A lysine stands on one helix of the target, with a glutamate one turn before it and a leucine one turn after, so that positive, negative and greasy surfaces lie side by side. The target is a DUF465 domain-containing protein from Sphingomonadales, possibly just one domain of it, and the binder is an antibody Fv. Every structure here is computed, and every shift in binding is a prediction, not a measurement.

Target sequence: MSEHGQDLHSLFPQATDRLHDLKLNDAHFRTLADRYHALLGEITPIEDGTAPASDERLEDLKKQRLALLDQIGTLIAAEPA

Starting design: VH: QVQLQQSDAELVKPGASVKISCKASGYMFIVSNIHWAKQKPEQGLEWIGYILPFAGIVKYNEKFKGKATLTADKSSSTAYMQLNSLTSEDSAVYFCKRDGMRHWGQGTTLTVSS VL: DIQMTQSPASLSVSVGETVTITCRASENIDKYVAWYQQKQGKSPQLLVYAISRLADGVPSRFSGSGSGTQYSLKINSLQSEDFGSYYCQHNDGGTITFGGGTRLEIK

That lysine is Lys62. Binder residues carry HC for the heavy chain or LC for the light chain, numbered sequentially along each; unprefixed residues belong to the target. Each trial is compared with the reference, the best design so far, which begins as the starting design.

Problem 1. What happens with histidine in place of LC Tyr49, a framework residue?

Solution. Predicted affinity is lower. The tyrosine rests against Pro52 in a target loop, and the variant has no reliable pose. A broad aromatic face suits a proline ring, and the smaller, more polar histidine may cover it less well.

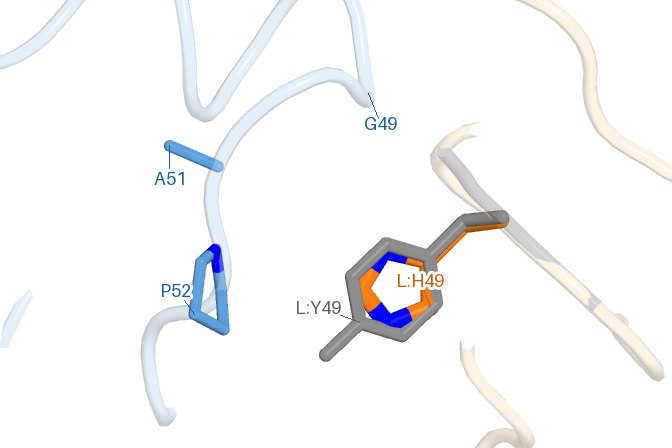
Histidine in place of LC Tyr49, overlaid on the reference pose near Gly49, Ala51 and Pro52, with the old side chain gray, the new one orange and target residues blue. In every panel, a dashed line is a polar contact in that particular model; the text goes by what most predictions agree on, which may be fewer bonds.

Problem 2. How does CDR-H1 take glutamine in place of HC Met28, together with tyrosine in place of HC Ile30?

Solution. The pair reduces predicted binding. The methionine lies against Leu66 while its backbone hydrogen-bonds to Glu59, and the isoleucine grazes Leu66. The variant cannot be placed with confidence. More polar groups beside a leucine may be costly, but the two effects cannot be separated.

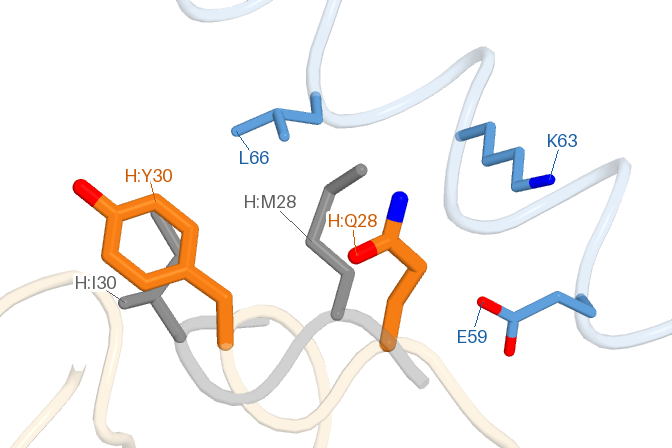
Glutamine in place of HC Met28 and tyrosine in place of HC Ile30, near Glu59, Lys63 and Leu66.

Problem 3. What follows from glutamate in place of HC Arg102, in CDR-H3?

Solution. Predicted binding is reduced. The arginine lies against Asp55 and forms a salt bridge with it. No dependable pose emerges for the variant, but the likely cause is that repulsion between acids replaces that attraction.

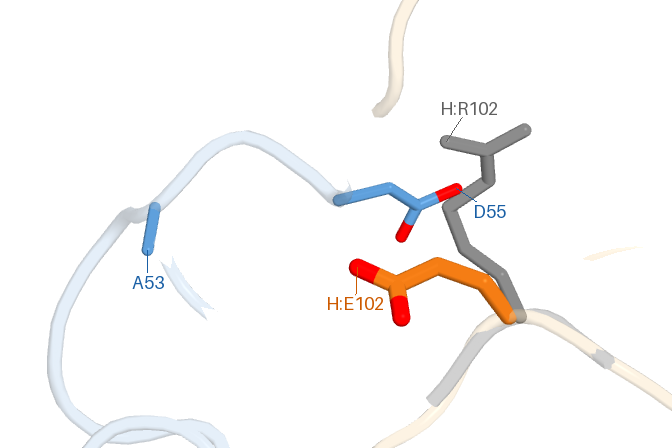
Glutamate in place of HC Arg102, overlaid on the reference pose near Ala53 and Asp55.

Problem 4. What about threonine in place of HC Met28, with tyrosine in place of LC Ile96 in CDR-L3?

Solution. Predicted affinity is higher, and both edits enter the reference. Threonine gives up the contact with Leu66, keeps the backbone hydrogen bond to Glu59, and adds one from its hydroxyl. Neither residue at LC position 96 touches the target steadily. Elsewhere, LC Tyr49 gains contact with Gly49, and the LC Gly93 backbone loses its bond to Asp48. The hydroxyl is a plausible source of the gain, though neither edit is tested alone.

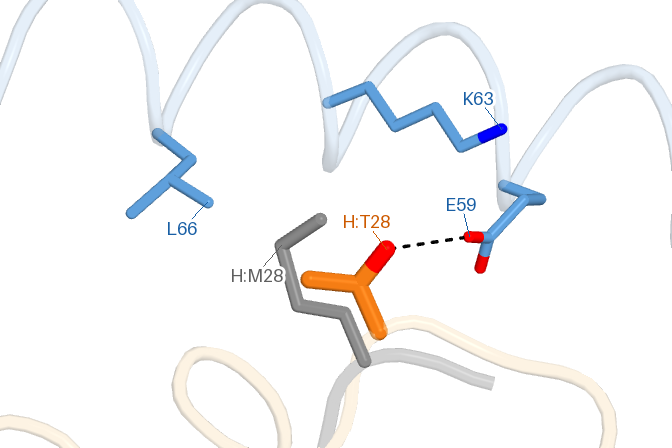
Threonine in place of HC Met28, near Glu59, Lys63 and Leu66.

Problem 5. What comes of tyrosine in place of HC Asn33 in CDR-H1, plus glutamine in place of LC Gly93 and leucine in place of LC Gly94 in CDR-L3?

Solution. Predicted affinity is much lower. The asparagine hydrogen-bonds to the backbone of His4, and both glycines brush that histidine, with LC Gly93 also skimming Ser2 and Asp48. Enlarging them all could crowd the target's N-terminal loop, although the variant yields no trustworthy pose to show it.

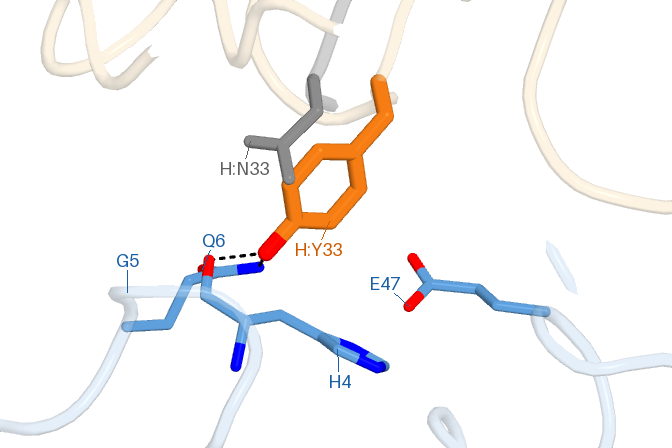
Tyrosine in place of HC Asn33, near His4, Gly5, Gln6 and Glu47.

Problem 6. And leucine in place of LC Gly94 on its own?

Solution. This edit alone greatly reduces predicted binding, and the pose is again uncertain. The glycine only brushes His4, so its value probably lies in its small size or in the backbone shapes it permits. The leucine could account for the previous result by itself.

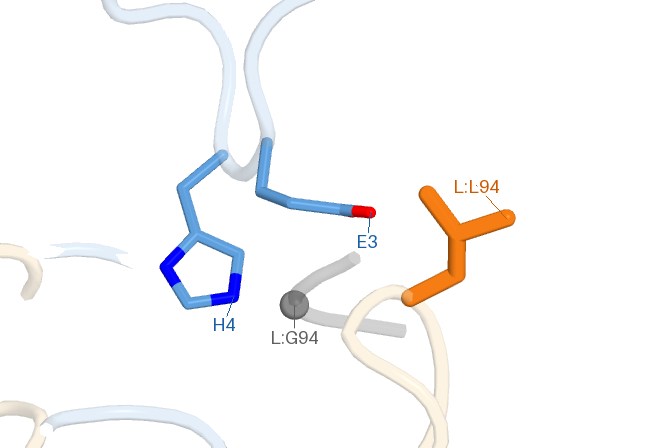
Leucine in place of LC Gly94, near Glu3 and His4.

Problem 7. How does glutamine in place of HC Thr28 fare?

Solution. Predicted affinity is far lower. Threonine holds Glu59 through both backbone and side chain, whereas the glutamine variant has no settled pose. Glutamine can donate hydrogen bonds too, but it may offer neither threonine's short, well-placed hydroxyl nor methionine's greasy contact with Leu66.

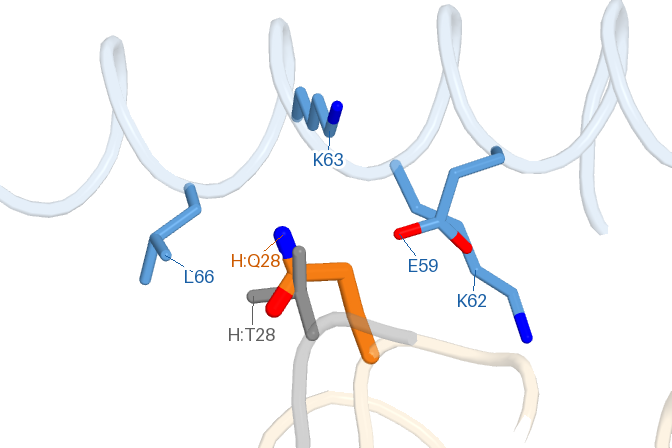
Glutamine in place of HC Thr28, near Glu59, Lys62, Lys63 and Leu66.

Problem 8. What does alanine in place of HC Ser32 do in CDR-H1?

Solution. It lowers predicted affinity. The serine hydrogen-bonds to Lys62, and alanine lacks the hydroxyl for that job. This probably matters in the current arrangement, though the variant's own contacts cannot be read reliably.

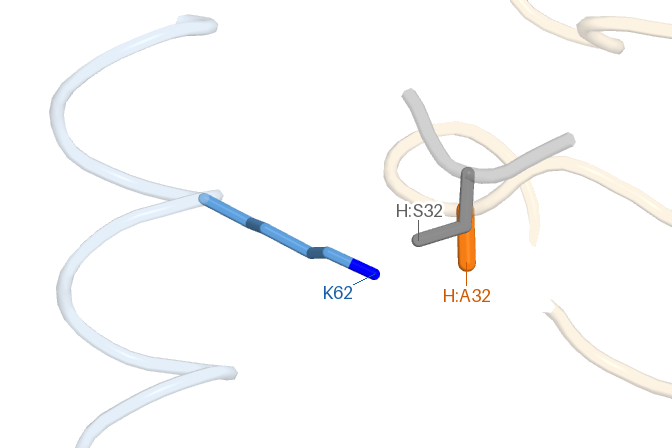
Alanine in place of HC Ser32, beside Lys62.

Problem 9. What is the effect of phenylalanine in place of HC Tyr27, also in CDR-H1?

Solution. Predicted binding is greatly improved, and this variant becomes the reference. Either ring only grazes Glu59, so local contacts do not explain the gain. The pose shifts, however: HC Arg98 forms a salt bridge with Glu59, HC Asn33 hydrogen-bonds to Glu47, and HC Val31 meets Lys63. The HC Val31 backbone loses its bonds to Gln6 and Arg65, and HC Ser32 its bond to Lys62. Removing the hydroxyl may let the loop settle differently, allowing better charge pairing.

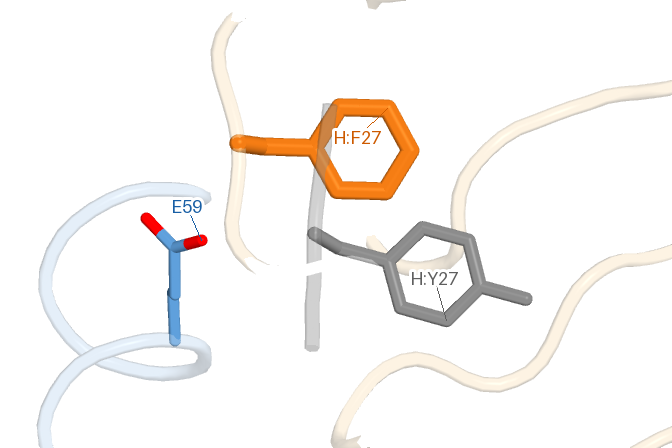
Phenylalanine in place of HC Tyr27, beside Glu59.

Problem 10. Does glutamate in place of LC Asp30, in CDR-L1, make a difference?

Solution. Predicted affinity is lower. The aspartate lightly touches Thr50, while the longer glutamate makes no lasting contact. LC Tyr49 gains contact with Pro52, but LC Lys31 leaves Gly49, the LC Gly93 backbone loses a bond to Asp48 present in this reference, and HC Arg102 no longer nestles against Asp55. The charge is the same, so the cost seems to come from disturbing the surroundings.

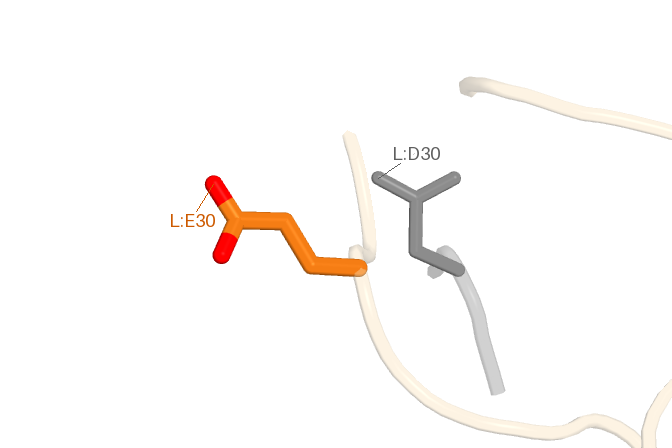
Glutamate in place of LC Asp30, with no target residue near enough to draw.

Problem 11. What results from tyrosine in place of HC Phe54 in CDR-H2, combined with leucine in place of LC Gly94?

Solution. Predicted binding is sharply reduced, with no credible pose. In this reference the phenylalanine sits on Leu66 and Leu69, and the glycine shares a backbone-to-backbone hydrogen bond with Glu47. Since the leucine is costly alone, this trial says little about the tyrosine.

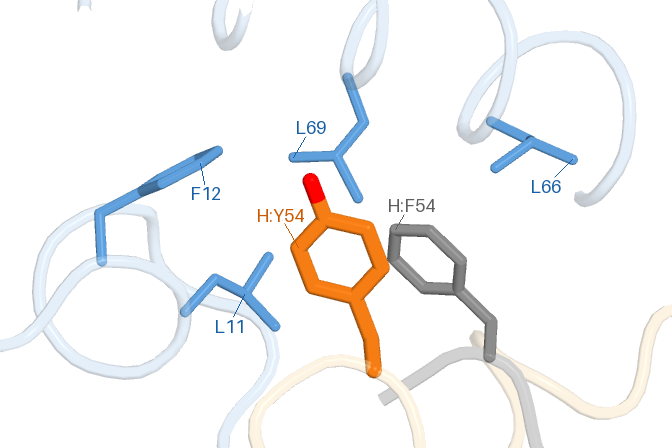
Tyrosine in place of HC Phe54, near Leu11, Phe12, Leu66 and Leu69.

Problem 12. How about methionine in place of HC Ala55 in CDR-H2, with isoleucine in place of LC Thr95 in CDR-L3?

Solution. Predicted affinity is much lower. Alanine just reaches Leu11, whereas methionine presses against Gln6, Leu11 and Arg65. LC position 95 stays clear of the target either way. Meanwhile LC Lys31 loses Gly49, and LC Tyr32 loses its backbone bond to Gly49 and its contact with Ala51. Added contact in one place may come at the expense of the fit in another, though either edit could be responsible.

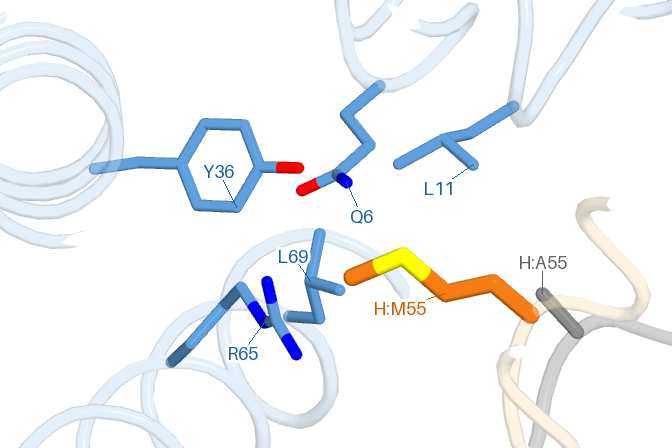
Methionine in place of HC Ala55, near Gln6, Leu11, Tyr36, Arg65 and Leu69.

Problem 13. What does threonine in place of HC Val58 bring to CDR-H2?

Solution. Predicted binding is essentially unchanged, and the reference keeps its valine. The side chains are similar in shape, and neither makes steady contact with the target.

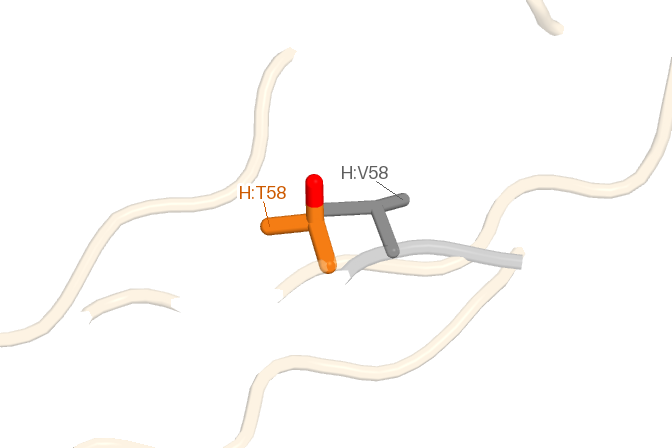
Threonine in place of HC Val58, with no target residue near enough to draw.

Problem 14. What happens with leucine in place of HC Tyr50 in CDR-H2 and aspartate in place of HC Arg102?

Solution. Together they reduce predicted binding severely. The tyrosine skims His4, and the arginine forms salt bridges with Asp55 and Glu56, plus a backbone bond to Asp55. Neither replacement keeps hold of the target. The pose moves, breaking the bridge from HC Arg98 to Glu59, and pulling HC Val31 off Lys63 and LC Lys31 off Gly49. As with glutamate earlier, an acid facing acids is a likely culprit, but the leucine may contribute.

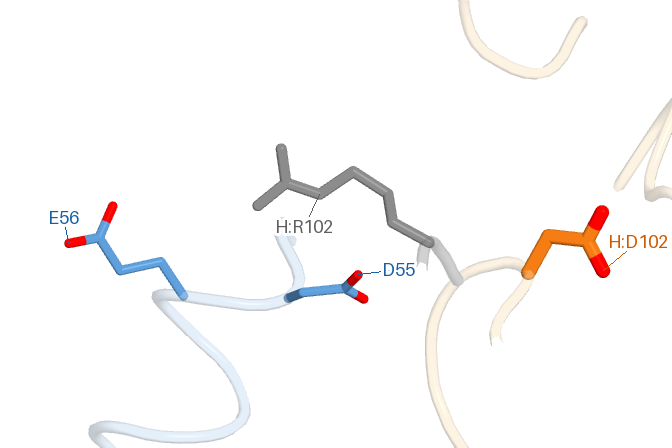
Aspartate in place of HC Arg102, near Asp55 and Glu56.

Problem 15. What comes of tyrosine in place of HC Ile30, paired with glutamine in place of LC Gly93?

Solution. Predicted affinity is lower. Tyrosine lies on Leu66 as isoleucine does, but glutamine trades the glycine's backbone bond to Asp48 for glancing contact with His4 and Asp48. The LC Gly94 backbone also lets go of Glu47, and HC Val31 leaves Lys63. New links from HC Val31 to Arg65, HC Asp99 to Leu58 and LC Asn91 to Glu47 apparently do not compensate. The lost backbone bonds point toward the glutamine without proving it responsible.

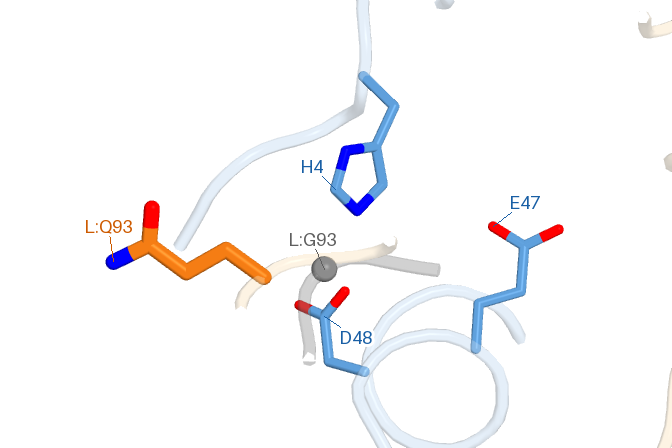
Glutamine in place of LC Gly93, near His4, Glu47 and Asp48.

Problem 16. What follows from tyrosine in place of HC Phe54 and leucine in place of HC Ile57 in CDR-H2, with arginine in place of LC Asp92 in CDR-L3?

Solution. Predicted binding is improved, and all three edits join the reference. Tyrosine keeps Leu66 and Leu69 and reaches Phe12, while leucine keeps Gln6 and adds Ser10. The aspartate grazes Glu47 and Asp48, whereas the arginine grazes Glu3, perhaps easing repulsion. The pose shifts, bringing HC Val31 and HC Ser32 onto Lys62 and switching the HC Asn33 hydrogen bond from Glu47 to Gln6. HC Ile30 leaves Leu66, and HC Val31 leaves Lys63. No single edit can claim the gain.

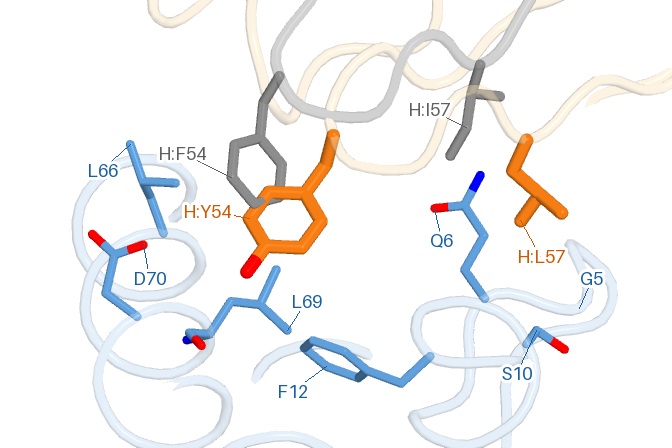
Tyrosine in place of HC Phe54 and leucine in place of HC Ile57, near Gln6, Ser10, Phe12, Leu66 and Leu69.

This design is the best overall, with far higher predicted affinity than the start and a confidently modelled interface. It carries HC Phe27, HC Thr28, HC Tyr54, HC Leu57, LC Arg92 and LC Tyr96.

Final design: VH: QVQLQQSDAELVKPGASVKISCKASGFTFIVSNIHWAKQKPEQGLEWIGYILPYAGLVKYNEKFKGKATLTADKSSSTAYMQLNSLTSEDSAVYFCKRDGMRHWGQGTTLTVSS VL: DIQMTQSPASLSVSVGETVTITCRASENIDKYVAWYQQKQGKSPQLLVYAISRLADGVPSRFSGSGSGTQYSLKINSLQSEDFGSYYCQHNRGGTYTFGGGTRLEIK

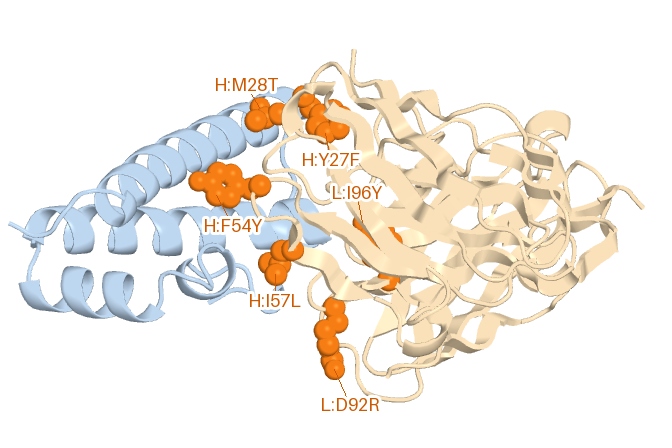
The whole final complex, with the target pale blue, the binder pale orange and side chains that differ from the start as orange spheres.

So what does this target want from a binder? Along its charged helix, the predictions favor complementary partners: HC Thr28 and HC Arg98 for Glu59, HC His103 for Asp55, and HC Asp99 for Lys62, with HC Val31 and HC Ser32 alongside. Behind them, phenylalanine is preferred to tyrosine at HC position 27. They favor aromatic rings on the nonpolar patches, with HC Tyr54 on Phe12, Leu66 and Leu69, and LC Tyr49 on Pro52. Near the N terminus, they favor compact residues: HC Ala55 by Leu11, and LC Gly93 and LC Gly94, whose backbones hydrogen-bond to His4 in the final model.

The predictions argue against glutamine at HC position 28, alanine at HC position 32, a longer acid at LC position 30, and any acid at HC position 102, even though the arginine there is not among the final contacts. They argue most consistently against the bulk of leucine at LC position 94.